# Substitutions in a minibinder against ribosomal protein uL23

The target was the bacterial large ribosomal subunit protein uL23.

Target sequence: MKLMAYDIIVRPVITEKSSRMMEMNKYTFEVHPQANKSEILHAVETVFKVKVQSVHTAKVHSKPKRMGMAVGKSRAWKKAIVTVADGQKIEFFEGAGA

Starting minibinder: GEEELERLIAKYQRIADRAYRKIKRQNARIKRLRKEGASKRAIRRALRILQRYKNAYFEAMRIKQRYEQALEEAREARARQQ

This is the structural model for those sequences.
């Protein structure tokens, strides 16, 4: 199956850390595990209409977590940190800093 | 048929638009909270809410994308029959 833009970009990752990284034009996404850096770059450029300077990917591994009185695991996922060209911002991420 | 697919595409675009408006309002709220010196706990809570709204937006757009692809395929199939 061919991956379309919204299959590649699963969701933005919104944390205090990712919010601070936006000050450096870096945006964090959960991405499809089989998406490569070129596909991620193009999907972000298509969806958000920005120029991407670089893409860094990493795997986030499962970790044990408490689920009420039981213990489960967080799911593994693939993270992408996308650097947008200087002078551009992803409007979708505009928050307290803009 | 194609009419139903067009209706579904419009439906999910409306769902995405509503989520986008919630995203804009929540961004403004977070900006205000930071200006007012809100606690880190309050900011984290507001960011979790923002995450939920952004998840809803992306899910709606993903579903819309699938119906758009289905509509394109239906139009191509009809063209081949003519």
């Amino acid at each position: 199956m061919k991956l379309m833009a919204y299959d590649i970009i699963v969701r933005p990752v919104i944390t205090e850390k990712s919010s601070r990284m936006m000050e450096m034009n870096k945006y964090t996404f959960e991405v499809h595990p089989q998406a490569n850096k070129s596909e991620i770059l193009h999907a972000v450029e298509t969806v958000f209409k920005v120029k991407v300077q670089s893409v860094h990917t990493a795997k986030v591994h499962s970790k044990p977590k408490r689920m009420g009185m039981a213990v489960g695991k967080s799911r593994a996922w693939k993270k992408a940190i996308v650097t947008v060209a200087d002078g551009q911002k992803i409007e979708f991420f505009e928050g307290a800093g803009a | 048929g194609e009419e139903e697919l067009e209706r579904l595409i419009a439906k999910y675009q409306r769902i995405a638009d509503r989520a986008y408006r919630k995203i804009k309002r929540q961004n403004a709220r977070i900006k205000r909270l930071r200006k007012e010196g809100a606690s880190k706990r309050a900011i984290r809570r507001a960011l979790r809410i923002l995450q939920r709204y952004k998840n809803a937006y992306f899910e709606a757009m993903r579903i819309k994308q699938r119906y758009e692809q289905a509509l394109e395929e239906a139009r191509e199939a009809r063209a081949r029959q003519q």

All structures and binding outcomes described here were computational predictions, and none was measured experimentally.

## A19Y + Q65E

Binder A19, in helix 1, had no persistent contact with the target. Q65, in helix 2, lay against target M4 and Y6 and hydrogen-bonded to the backbone of A5 and Y6. The mutant ranked level with the starting design, which remained the current lead. Y19 stayed clear of the target, and E65 kept the glutamine's contacts despite bringing a negative charge near target D7. The similar shapes of glutamate and glutamine probably explained this tolerance.

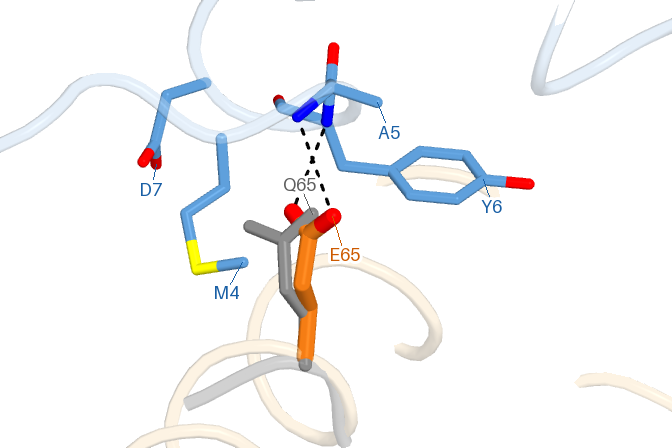
Q65E beside target M4, A5, Y6 and D7, with the old side chain gray, the new one orange and target residues blue. Each close-up shows one of several predicted models, with close polar atoms joined by dashes; a bond that most other predictions lack is treated as absent in the text.

## F58R + R66Y

In helix 2, F58 nestled among target Y6, I9, R11, P12, F48 and F92, while R66 touched M4 and formed a salt bridge with D7. This mutant was predicted to bind far worse and could not be placed reliably on the target. Putting a charge into a largely hydrophobic pocket was a plausible cause, although the salt bridge was removed at the same time.

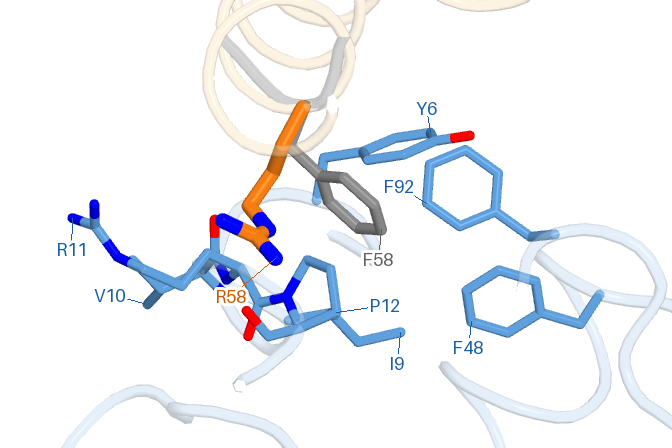
F58R among target Y6, I9, R11, P12, F48 and F92, with the mutant superimposed on the earlier pose.

## K31I + Q65L

K31, in helix 1, only grazed target G95 and A98, whereas Q65 held the backbone of target A5 and Y6. The pair ranked far lower than the current lead. I31 made no lasting contact, L65 merely brushed Y6, and binder F58 lost touch with target R11. A leucine side chain cannot form hydrogen bonds, which suggested position 65 as the main source of the loss.

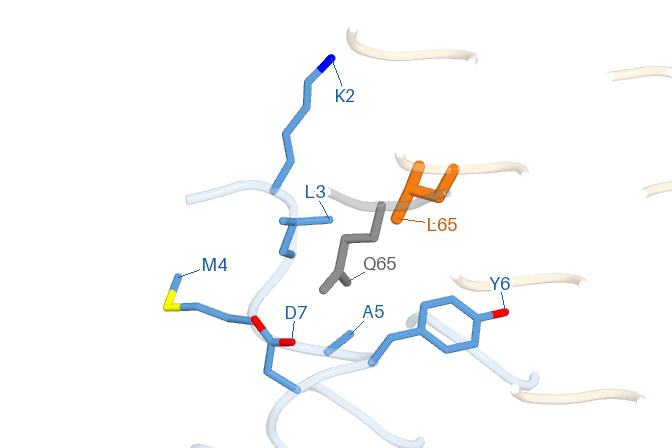
Q65L near target M4, A5, Y6 and D7.

## K31P + L50Y

K31 sat at the fringe of the target's C-terminal loop, and L50, in helix 2, rested on target I14. The prediction was for worse binding. P31 touched target A98, while Y50 left I14 for G95 and A96. Either the loss of an aliphatic contact or the strain of a proline in helix 1 could have been responsible.

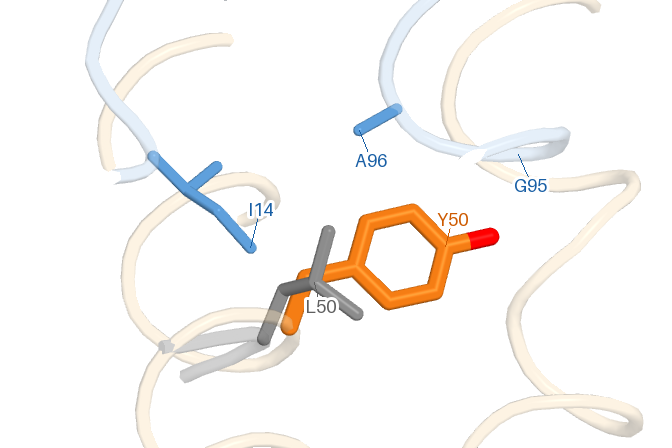
L50Y with target I14, G95 and A96.

## K40R + R62L

K40, in helix 2, had only a glancing contact with target E16. Further along that helix, R62 lay against target Y6 and hydrogen-bonded to the backbone of Y6 and V10. The mutant ranked far lower, and its position on the target was uncertain. K40R conserved the charge, so the likelier cause was leucine's inability to donate the hydrogen bonds of R62.

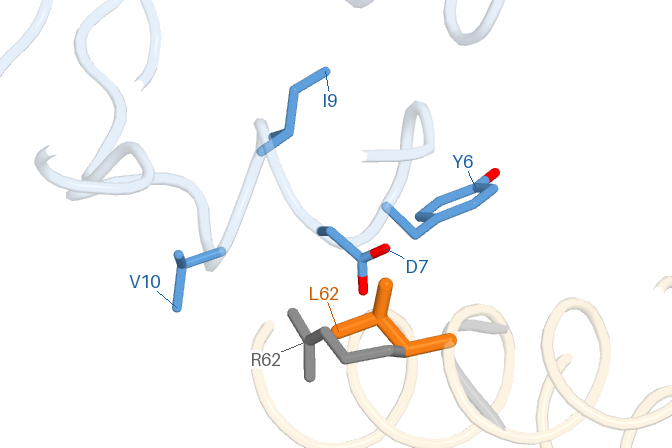
R62L near target Y6 and V10, with the mutant overlaid on the earlier pose.

## K31R + R62H

These substitutions replaced K31, which skimmed target G95 and A98, and R62, which bridged the backbone of target Y6 and V10. The mutant was predicted to bind worse. R31 settled against G95. H62 touched Y6 and D7 and hydrogen-bonded to target D7, as did binder Q65, but the backbone bonds of position 62 were gone. Histidine seemed polar enough to find another partner but too short to stand in for arginine.

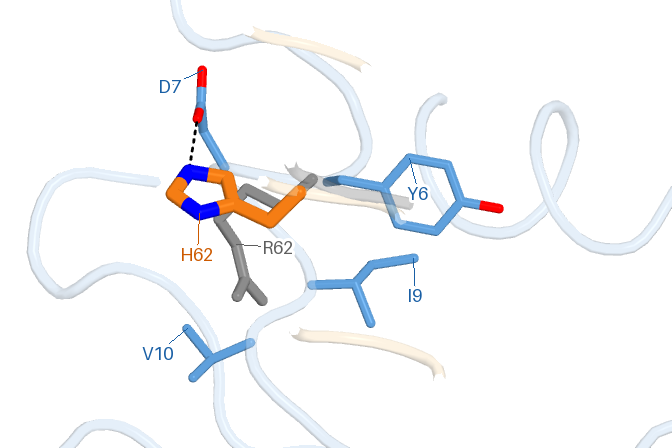
R62H beside target Y6, D7, I9 and V10.

## Q51E + Q65T

Both helix 2 glutamines hydrogen-bonded to the target backbone, Q51 at P12 and I14, and Q65 at A5 and Y6. Replacing them ranked far lower, leaving the starting design as the current lead. E51 only brushed P12, and T65 retained just M4. Binder L47 and F58 also lost contact with target E16 and R11, respectively, although R62 gained a bond to the I9 backbone. Glutamate lacks the amide's hydrogen donor and threonine its reach, so both may have contributed.

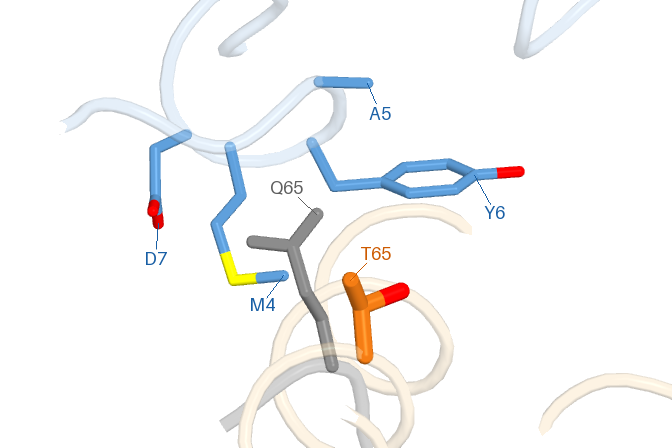
Q65T with target M4, A5, Y6 and D7.

## R44D + K54F

In helix 2, R44 formed a salt bridge with target E16. K54 lay across target P12, I14 and F92 and hydrogen-bonded to the F92 backbone. This mutant was predicted to bind far better and became the current lead, carrying both substitutions forward.

F54 kept the lysine's nonpolar contacts and added target F93, although binder I23 and F58 lost contact with F92. In helix 1, N27 gained a bond to the target F92 backbone, and R34 engaged target S19 and A98. Removing a charge from a hydrophobic patch may have helped. D44 placed a like charge near E16, so its contacts offered no explanation for the gain, and neither substitution was tested alone.

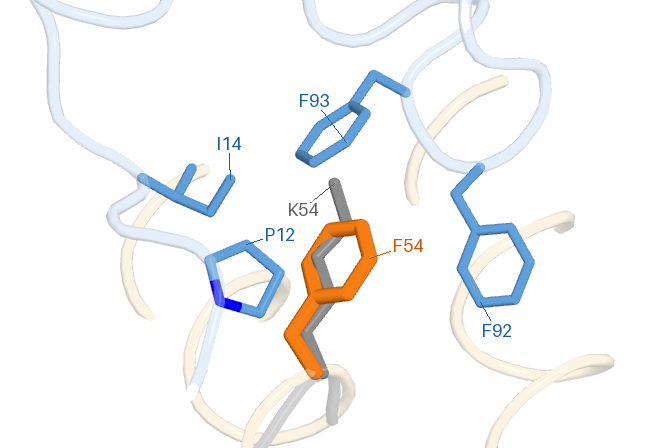
K54F among target P12, I14, F92 and F93.

## R34S + Q51I

R34 now hydrogen-bonded to target S19 and the backbone of A96 and G97, while Q51 bonded to the backbone of P12 and I14. The mutant fell far lower in the ranking. S34 scarcely reached target A98, and I51 kept only a nonpolar contact with I14. Binder N27 also shifted its bond from target E94 to G95. Losing hydrogen bonds on both helices probably outweighed the small gains in packing nearby.

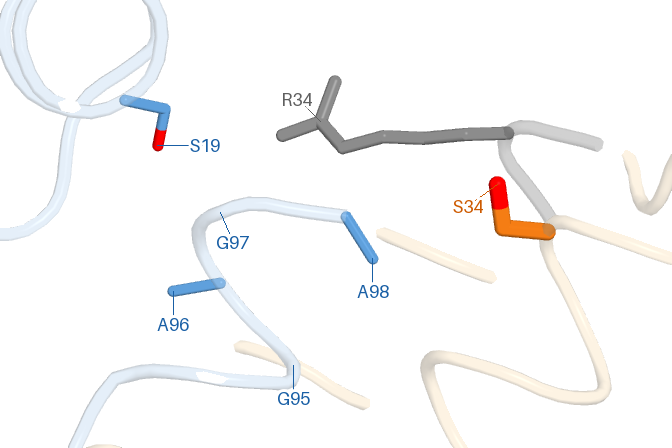
R34S near target S19 and G95 to A98.

## I30M + N55Q

I30, in helix 1, rested on target A96, and N55, in helix 2, hydrogen-bonded to target R11. Predicted binding was far worse. M30 moved to G95, and Q55 touched R11 without bonding to it. Binder N27 traded target E94 for G95, R34 lost its bond to S19, and L50 left I14. The longer side chains apparently disturbed the fit, though their separate effects were unresolved.

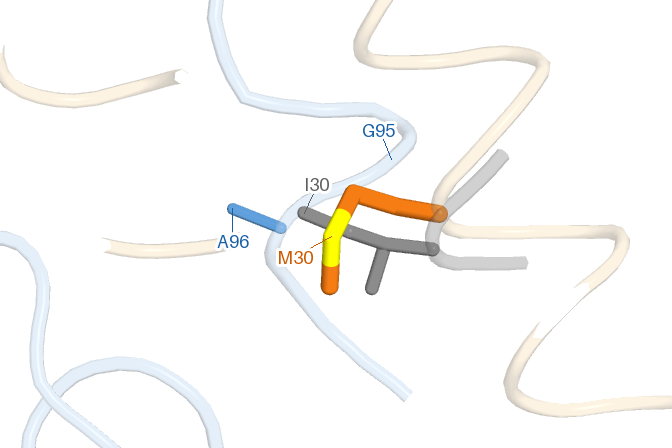
I30M beside target G95 and A96.

## R34E + Q51R

R34 held target S19 and the C-terminal loop, and Q51 held the backbone of target P12 and I14. This combination ranked far lower than the current lead. The binder adopted a different pose, with E34 bonded to target Y6 and R51 to the backbone of V47. Reversing one charge and introducing another may have made the original arrangement unfavorable.

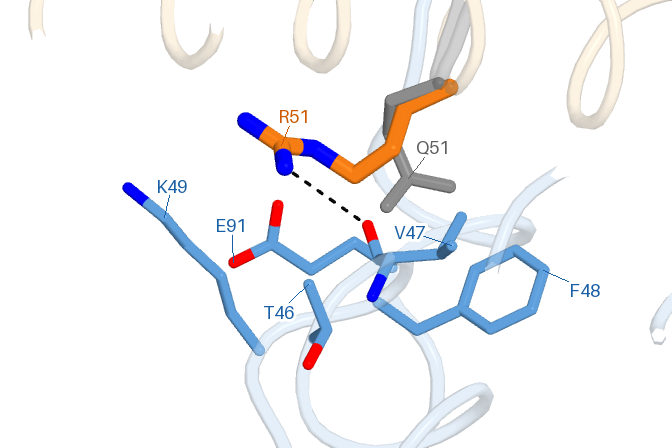
Q51R near target V47 and F48, with the previous binder superimposed on the new pose.

## R34M + M61E

Here R34, the partner of target S19, was replaced along with M61, which lay against target Y6 from helix 2. The mutant was predicted to bind worse. M34 made no sustained contact, and although E61 still touched Y6, binder Q65 lost its bond to the target A5 backbone. Methionine could not supply arginine's hydrogen bonds, and a carboxylate may have suited the tyrosine ring poorly.

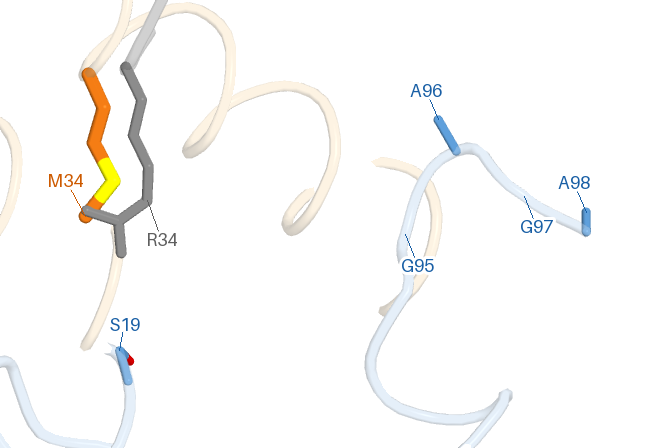
R34M with target S19 and G95 to A98.

## F54S + Q65E

F54 covered target P12, I14, F92 and F93, and Q65 bonded to the backbone of target A5 and Y6. The mutant ranked higher, and with both substitutions it became the current lead. S54 touched only P12 and F92, but binder I23 and F58 regained contact with F92. E65 preserved the glutamine's bonds. Since Q65E had made little difference alongside A19Y, serine was the likelier contributor, perhaps by leaving room around F92 while keeping position 54 uncharged.

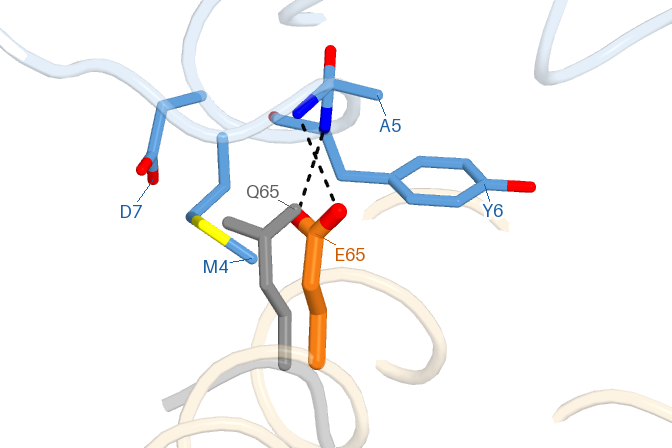
Q65E next to target M4, A5, Y6 and D7.

## K40R + Y57W

In the current lead, K40 formed a salt bridge with target E16, and Y57, in helix 2, leaned on target F92. The ranking was essentially unchanged, and neither substitution was kept. W57 extended its contacts to target Y6 and V47, whereas R40 let go of E16. A gain and a loss may have cancelled, or both may have mattered little.

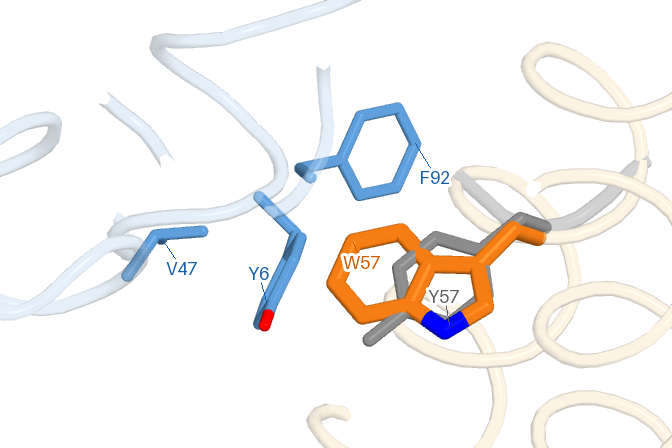
Y57W with target Y6, V47 and F92.

## L50I + E65L

L50 rested on target I14, while E65 hydrogen-bonded to the backbone of target A5 and Y6. Worse binding was predicted for this mutant. I50 kept its contact, and L65 still touched M4 and Y6 but formed no hydrogen bonds. As with the earlier leucine at position 65, the missing bonds were the probable cause, even with the like charge near target D7 removed.

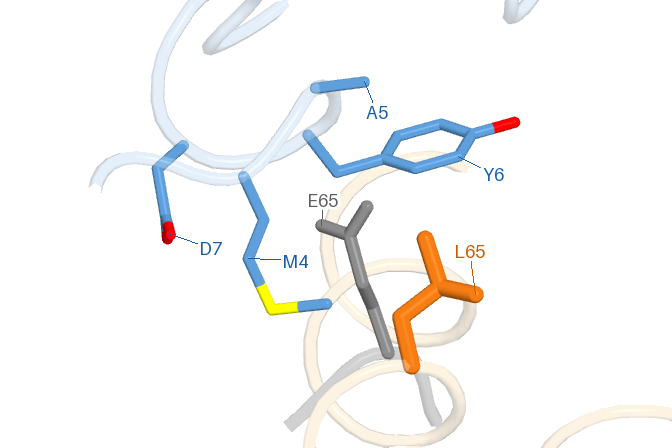
E65L beside target M4, A5, Y6 and D7.

## E65Q + A77E

E65 held the target A5 and Y6 backbone close to acidic D7, while A77, late in helix 2, lay outside the interface. The mutant ranked about the same, so the current lead stood. Q65 made the same bonds, E77 found no partner, and binder K40 lost its salt bridge with target E16. Glutamine and glutamate again appeared interchangeable at position 65, supporting F54S as the source of the earlier gain.

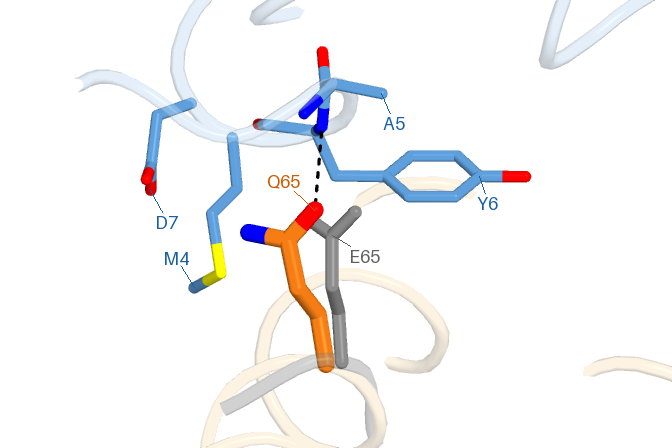
E65Q near target M4, A5, Y6 and D7.

## K31R + R34L

K31 touched target G95, and R34 bonded to target S19 and the A96 backbone while lying against G97 and A98. The mutant ranked lower and was set aside. R31 and L34 only skimmed the C-terminal loop, and binder N27 lost its bond to the target E94 backbone. Leucine probably lacked the reach and hydrogen donors to hold this loop.

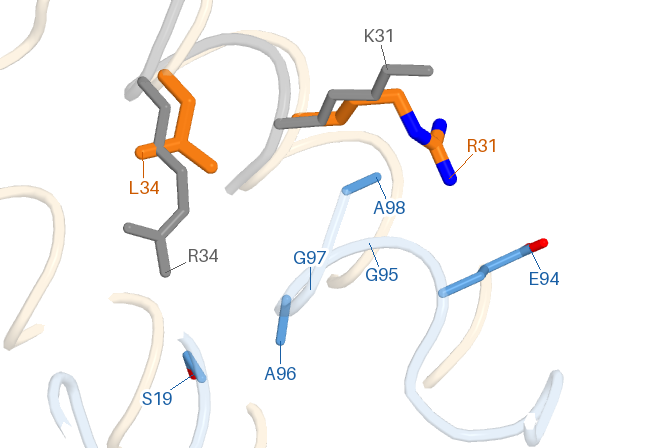
R34L + K31R with target S19 and E94 to A98.

## The final design

The best design carried R44D + K54S + Q65E relative to the start. It was predicted to bind far better than the starting minibinder, with a confidently modelled interface.

Final sequence: GEEELERLIAKYQRIADRAYRKIKRQNARIKRLRKEGASKRAIDRALRILQRYSNAYFEAMRIKERYEQALEEAREARARQQ

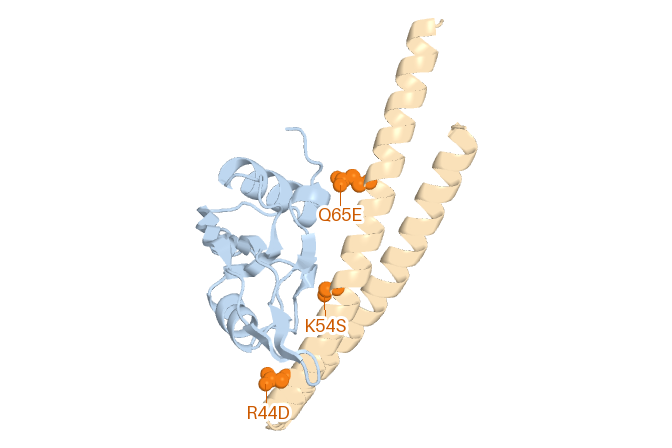
The final complex, with the target pale blue, the binder pale orange and side chains that differ from the start as orange spheres.

## What the predictions favored against uL23

Because substitutions came in pairs, preferences at individual positions remained inferences. The predictions favored a hydrophobic center, with binder F58 in the pocket bounded by target Y6, I9, P12, F48 and F92. Binder Y20, I23 and an aromatic residue at 57 surrounded F92, L47 and L50 covered target I14, and M61 met target Y6. Position 54 did best uncharged, with serine apparently preferable to phenylalanine.

Around this center, the favored side chains hydrogen-bonded to the target backbone: Q51 at P12 and I14, R62 at Y6 and V10, and glutamine or glutamate at 65 to A5 and Y6. Helix 1 held the target's C-terminal loop through N27, I30 and R34, the last also reaching target S19. Salt bridges to target E16 appeared dispensable.

The predictions disfavored mutants that put a charge at 58 or a proline in helix 1, lengthened I30 and N55, or replaced the hydrogen-bonding residues at 34, 51, 62 and 65 with shorter or nonpolar ones. Acidic residues at 34 and 51 and arginine at 51 also appeared only in mutants that ranked far lower.